The binder covers a patch of its target, a HicB-related protein from Enterobacterales, where a strand surface with exposed hydrophobic side chains lies beside a helix rich in acidic ones. It is a helical minibinder of 90 residues. All structures and outcomes described here come from computation, and none has been measured.

Target sequence: MSKPSAPNTLEIAGQPAVISYVSELGAFRGKFLGLAGYCDFVSDSIQGLKKEGVISLREYLDDCSAAGIEPYTK

Starting binder: SEAQLARAVRRNLRAFAKGRLGLSPEQFVRYFASRYNVDRDDARELLEEVEELKEEGELTTERIEEVLERKGREHEGFFRRIYRALEALQ

Backbone model:
């Protein structure tokens, strides 16, 4: 396992995420790895996807904290 | 859980409406409809209502939830599931 993430994976705000381009959509999707819930995000660019991923993860963690829910898989 | 799904839907709608995603309305409609397996026309109508909230200066969590509640009262399937999940959170 290399220190660079697996192919099509980025580290965003300390959390690995799988990235893909969806041609039918004309946009990039991201999905965080290791989360117990839903934290999918989307943007028209890689730069935008990284920014949206930071916000999406923060909001997901805030929602979990408020609800008393464990955010990560075991 | 249905509650976490409902929160995710709300987060994505707000992100689009705030202009964070760089997507056109039709791109987001395609994403939403595909992601949640709903009719594109229903997704488009929902998005139009959320964009109206932004134009009125009322793009808040509470107002987005009100729109989702109304959709759930008017439609079966996914929107009904979201409505019930949001109702249970109160």
């Amino acid at each position: 396992m290399s220190k660079p993430s697996a192919p099509n994976t980025l580290e965003i705000a300390g959390q690995p995420a799988v990235i893909s381009y969806v041609s039918e959509l004309g946009a990039f999707r991201g999905k965080f790895l290791g989360l117990a819930g839903y934290c999918d995000f989307v943007s028209d660019s890689i730069q935008g996807l990284k920014k949206e991923g930071v916000i999406s993860l923060r909001e997901y963690l805030d929602d979990c904290s408020a609800a008393g829910i464990e955010p990560y898989t075991k | 859980s249905e509650a976490q799904l409902a929160r995710a839907v709300r987060r994505n709608l707000r992100a689009f409406a705030k202009g964070r995603l760089g997507l056109s309305p039709e791109q987001f409609v395609r994403y939403f409809a595909s992601r949640y397996n709903v009719d594109r026309d229903d997704a488009r109508e929902l998005l139009e209502e959320v964009e109206e909230l932004k134009e009125e200066g009322e793009l808040t969590t509470e107002r987005i939830e009100e729109v989702l509640e109304r959709k759930g009262r008017e439609h079966e399937g996914f929107f009904r599931r979201i409505y019930r999940a949001l109702e249970a959170l109160q």

Each step makes two substitutions in the working design, the best binder found up to that point.

## Step 1: Q4→M and Y31→F

In the binder's first helix, Q4 rests against target Y38 and I69. In its second, Y31 lies over target L25, R29 and V42. The variant outperforms the start in silico and becomes the working design.

M4 now contacts target D63, C64 and I69, while F31 keeps the tyrosine's partners. Both substitutions remove polar groups, which plausibly suits these partly hydrophobic spots, though their effects cannot be separated.

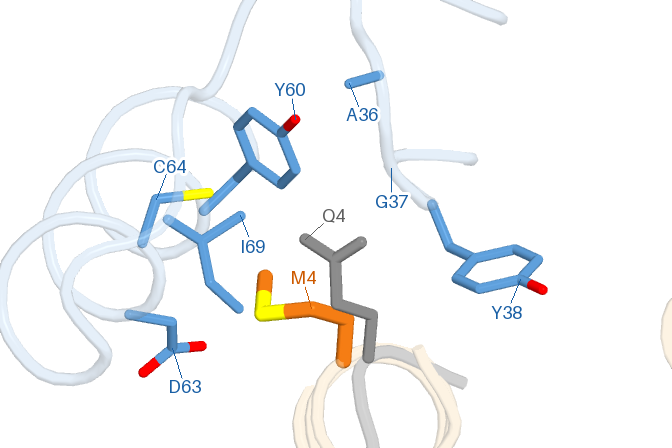
Q4→M near target Y38, D63, C64 and I69, with the old side chain gray, the new one orange and target residues blue. Here and below, any dashes link polar atoms that lie close in one sampled model; the text counts only contacts that most of the models share.

## Step 2: S1→L and A15→R

The binder's terminal S1 grazes target Y38 and I69, and A15, in the first helix, just reaches target E52. Predicted affinity is far lower, and the working design stands.

The model cannot place this variant reliably. Arginine near a glutamate looks attractive, but there may be little room beyond an alanine.

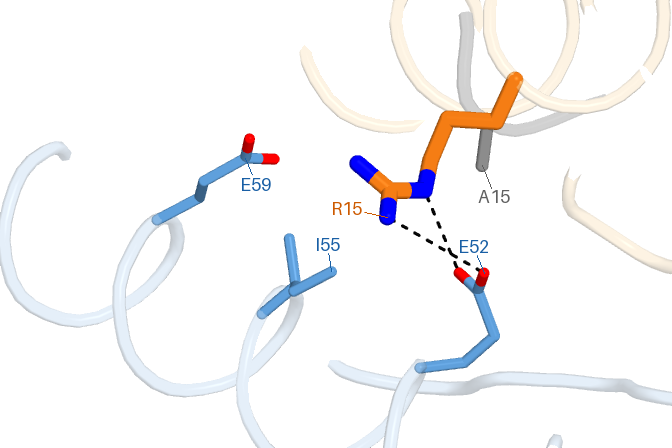
A15→R beside target E52, I55 and E59.

## Step 3: R11→L and R14→Y

Binder R11, in the first helix, lies along target E59 and Y60, forms a salt bridge with D63 and hydrogen-bonds to the Y38 backbone. Binder R14 only brushes target E59. The pair underperforms badly in silico and is dropped.

No dependable binding mode emerges. Leucine cannot make either of R11's polar interactions, a likely cause, although two positive charges disappear together.

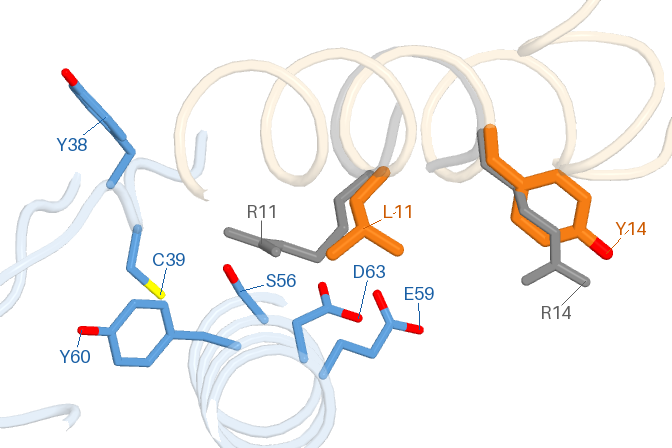
R11→L and R14→Y, overlaid on the earlier pose near target Y38, E59, Y60 and D63.

## Step 4: N12→Q and L21→F

Binder N12, in the first helix, hydrogen-bonds to the backbone of target D40. Binder L21, in the following loop, nestles against target V42 and E52 while its backbone bonds to S43 and D44. This variant is predicted to bind worse and is set aside.

Q12 preserves its bond, and F21 keeps every contact except the bond to target S43. The larger ring may nudge the loop out of position.

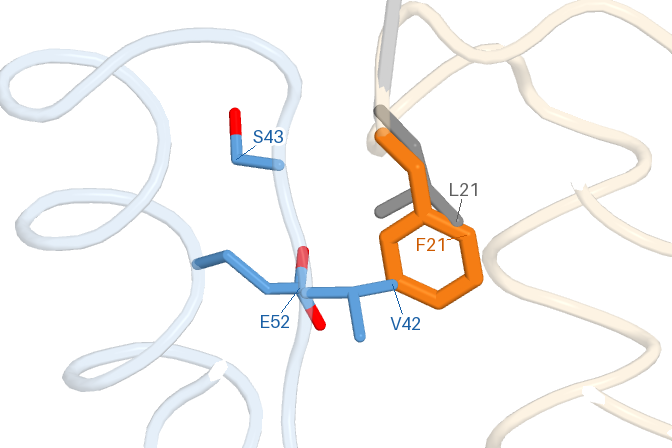
L21→F among target V42, S43 and E52.

## Step 5: R10→I and V29→I

R10, in the binder's first helix, forms a salt bridge with target D63, whereas V29, in the second, has no lasting target contact. Predicted affinity is higher, so both substitutions are carried forward.

Neither isoleucine steadily touches the target. Elsewhere, binder E2 and R81 gain hydrogen bonds to target Y38 and binder R35 leans against it, while M4 loses target I69. The benefit may be indirect, and the R10 salt bridge appears dispensable.

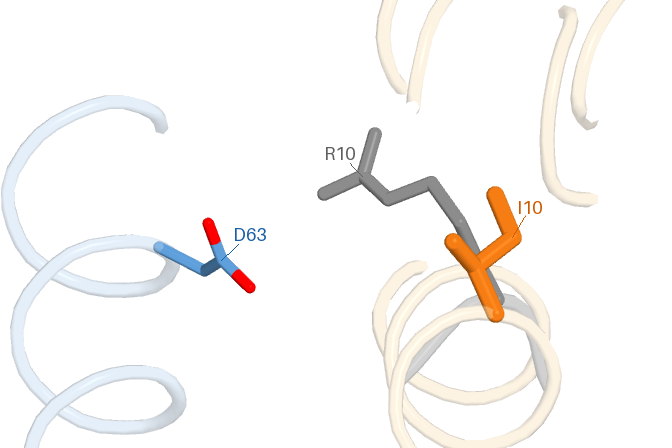
R10→I near target D63.

## Step 6: Q27→K and S34→E

Both positions lie in the binder's second helix. Q27 hydrogen-bonds to the backbone of target L25 and G26, and S34 makes no consistent contact. The variant is about level by the score, leaving the working design unchanged.

K27 gives up those bonds but lies against target L25, as binder R30 now does, and E34 stays clear. New packing may offset the lost bonds.

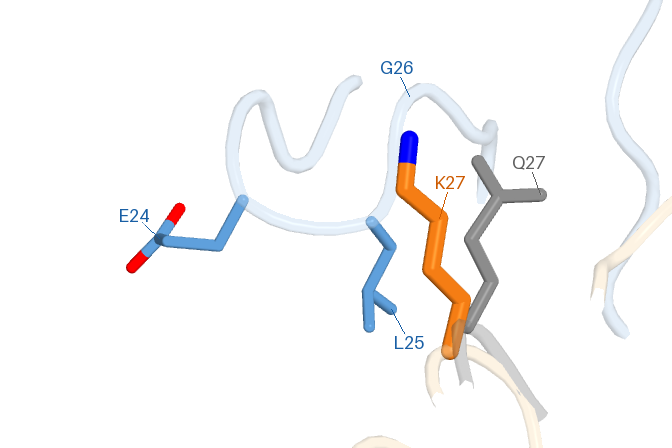
Q27→K beside target E24, L25 and G26.

## Step 7: L5→I and R7→N

In the binder's first helix, L5 touches target Y38, and R7 lies against target D63 and forms a salt bridge with it. The result is far inferior by the score and is discarded.

Its placement is uncertain. Asparagine lacks arginine's reach and charge, and isoleucine is less comfortable in a helix than leucine, so either could contribute.

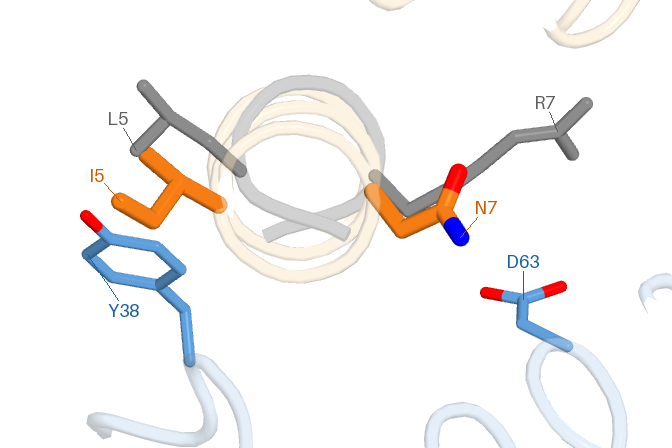
L5→I and R7→N, overlaid on the earlier pose near target Y38 and D63.

## Step 8: R7→H and L21→H

Binder R7 pairs with target D63, and binder L21 sits against target V42 and E52, its backbone bonded to D44. With two histidines the design is predicted to bind much worse, and neither is kept.

H7 still touches target D63, but without a salt bridge. H21 retains the leucine's contacts and adds a backbone bond to target S43. The lost charge, or a polar ring against V42, may outweigh that gain.

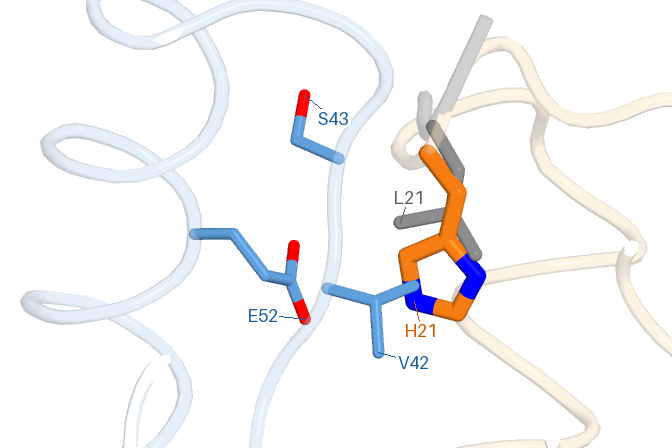
L21→H among target V42, S43 and E52.

## Step 9: N12→H and R80→E

In the current model, binder N12 only skims target D40, F41 and V42, and R80, in the fifth helix, has no stable target contact. This pair outperforms the working design in silico and replaces it.

H12 rests against target D40 and hydrogen-bonds to its backbone, and binder M4 regains target I69, although binder R35 and R81 let go of target Y38. E80 stays off the target. Histidine's closer fit is the likelier explanation, but it is never tested alone.

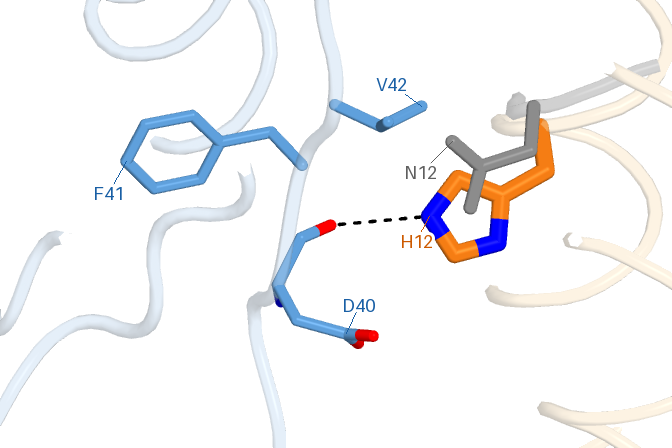
N12→H beside target D40, F41 and V42.

## Step 10: R7→I and Q27→Y

Binder R7 contacts target D63, while binder Q27 bonds to the backbone of target L25 and G26. Predicted affinity is much lower, so the working design stays.

The model finds no convincing arrangement. Isoleucine offers the aspartate no complementary charge, and tyrosine may be too bulky to stand in for glutamine.

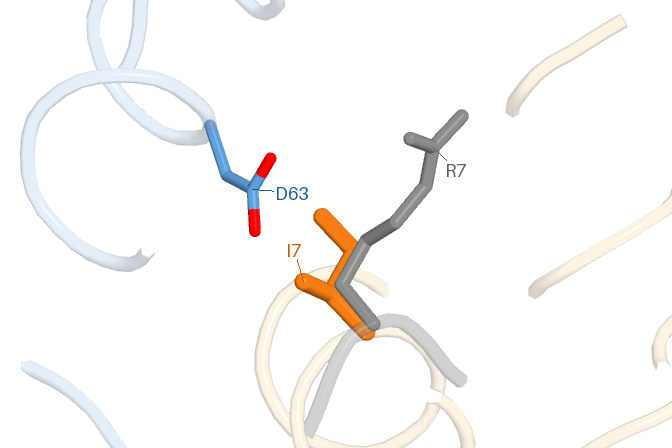
R7→I near target D63.

## Step 11: R7→E and F31→L

Binder R7 meets target D63, and binder F31 covers target L25, R29 and V42. The variant underperforms by a wide margin in silico and is not retained.

The binder adopts a different pose. E7 has no steady partner, and L31 touches target L25, A27, V42 and S43. Repulsion between E7 and target D63 could drive the shift, as could losing the aromatic ring.

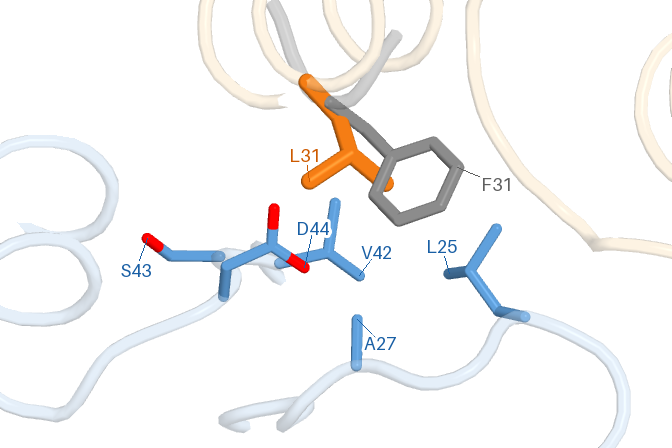
F31→L near target L25, A27, V42 and S43, with the old binder overlaid on the new pose.

## Step 12: R11→V and L21→I

Binder R11 runs along target E59 and Y60 to its salt bridge with D63. Binder L21 holds the loop against target V42 through D44, and E52. The design is predicted to bind far worse and is abandoned.

No trustworthy complex is obtained. Valine removes R11's charge and reach, and both new side chains branch close to the backbone, which may disturb the local shape.

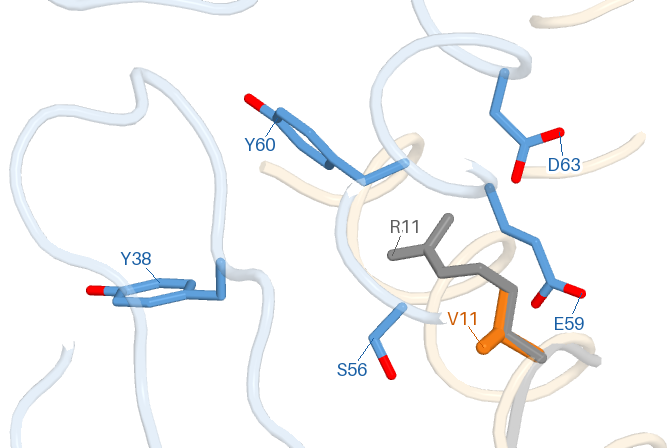
R11→V, overlaid on the earlier pose near target E59, Y60 and D63.

## Step 13: A15→L and F31→W

Binder A15 lightly touches target E52, and binder F31 lies across target L25, R29 and V42. By the score the variant is greatly inferior, and the working design remains.

Its position on the target is unresolved. Both side chains grow, so crowding is plausible, consistent with the earlier result for arginine at binder position 15.

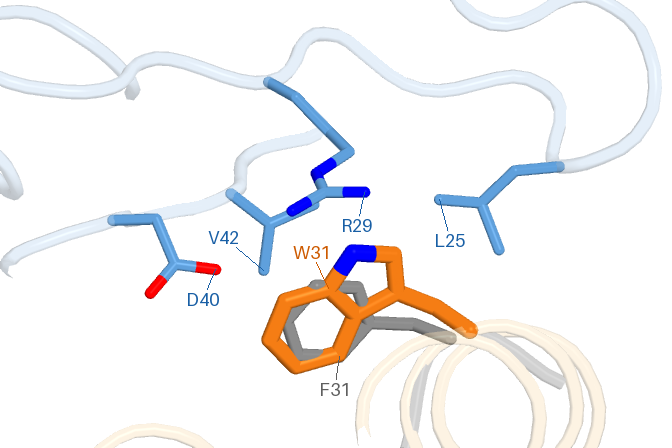
F31→W, overlaid on the earlier pose near target L25, R29, D40 and V42.

## Step 14: R11→K and G22→S

Binder R11 contacts target E59, Y60 and D63, while G22, in the binder's loop, hardly reaches target D44. Predicted affinity is lower, and the pair is left behind.

K11 keeps target E59 and the D63 salt bridge but loses Y60, and S22 settles against target D44. Arginine's flat tip may matter in addition to its charge, though the loop could also depend on glycine's flexibility.

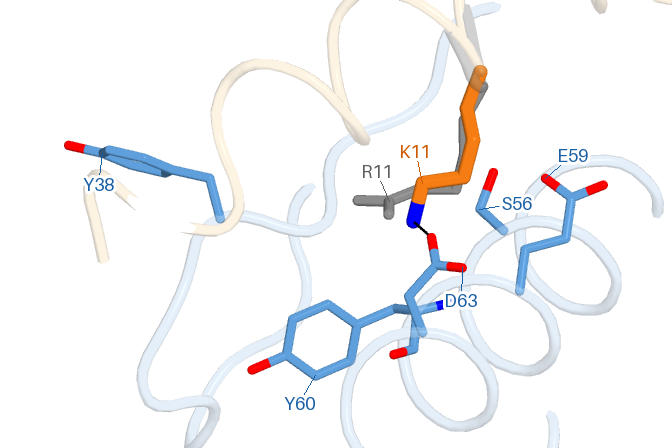
R11→K among target E59, Y60 and D63.

## Step 15: R7→M and L21→F

Binder R7 lies against target D63, and binder L21 combines side-chain contacts to target V42 and E52 with backbone bonds to S43 and D44. The variant underperforms in silico and is not adopted.

M7 still reaches target D63, though uncharged. F21 keeps its side-chain partners but loses both backbone bonds, again suggesting that the ring displaces the loop.

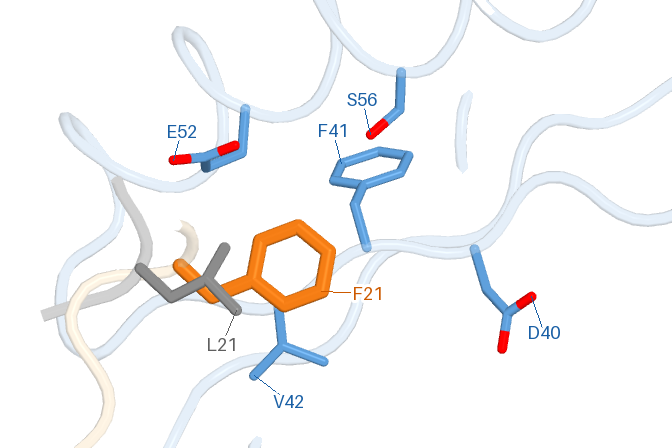
L21→F near target F41, V42 and E52.

## Step 16: M4→R and L89→V

Binder M4 sits against target D63, C64 and I69, and L89, at the end of the fifth helix, grazes target A67. This design is predicted to bind much worse, so the working design holds.

Neither new residue maintains a target contact. Despite the nearby aspartate, arginine probably suits this partly hydrophobic spot less well than methionine.

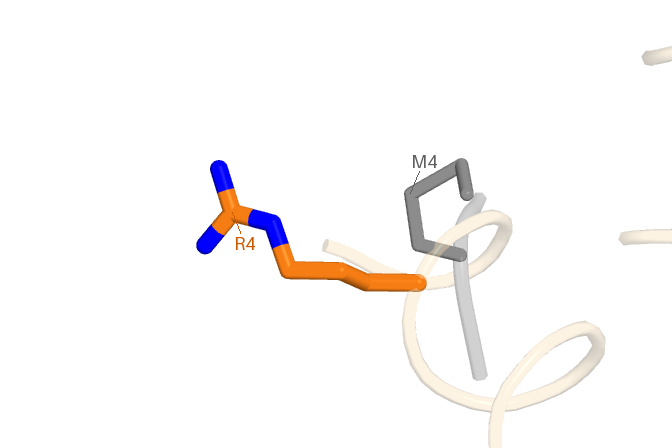
M4→R, with the old binder overlaid on the new pose and no target residue close enough to draw.

## What this target wants

The best design comes from step 9 and carries Q4→M, R10→I, N12→H, V29→I, Y31→F and R80→E. Its predicted affinity is far higher than the starting binder's, and its interface is modelled with confidence.

Final binder: SEAMLARAVIRHLRAFAKGRLGLSPEQFIRFFASRYNVDRDDARELLEEVEELKEEGELTTERIEEVLERKGREHEGFFERIYRALEALQ

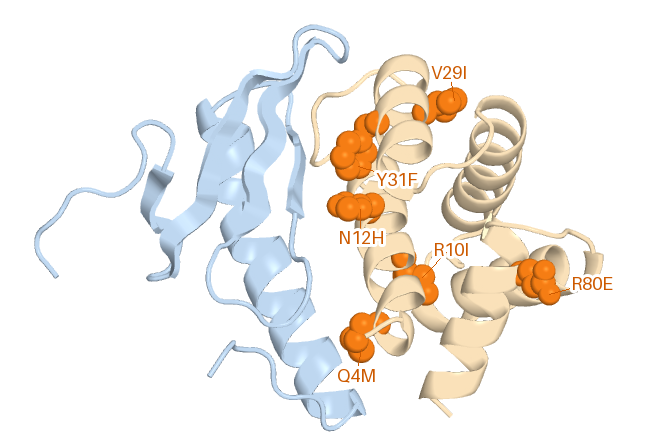
The final complex, with the target pale blue, the binder pale orange and side chains that differ from the start as orange spheres.

Because substitutions come in pairs, preferences at single positions are inferences. Facing the target's acidic helix, the predictions favor arginine at binder positions 7 and 11, both reaching D63, while binder R20 forms salt bridges with target E52 and E59. Methionine at binder position 4 suits target C64 and I69.

Along the strands, they favor binder H12 against target D40, L21 with its backbone bonded to target S43 and D44, and F31 over target L25, R29 and V42. Binder L23, Q27 and R35 complete this side, respectively touching target V42, bonding to the L25 and G26 backbone, and pairing with D40.

The predictions argue against replacing binder R7 or R11, enlarging A15, placing arginine at position 4, reshaping L21, or making F31 smaller or larger.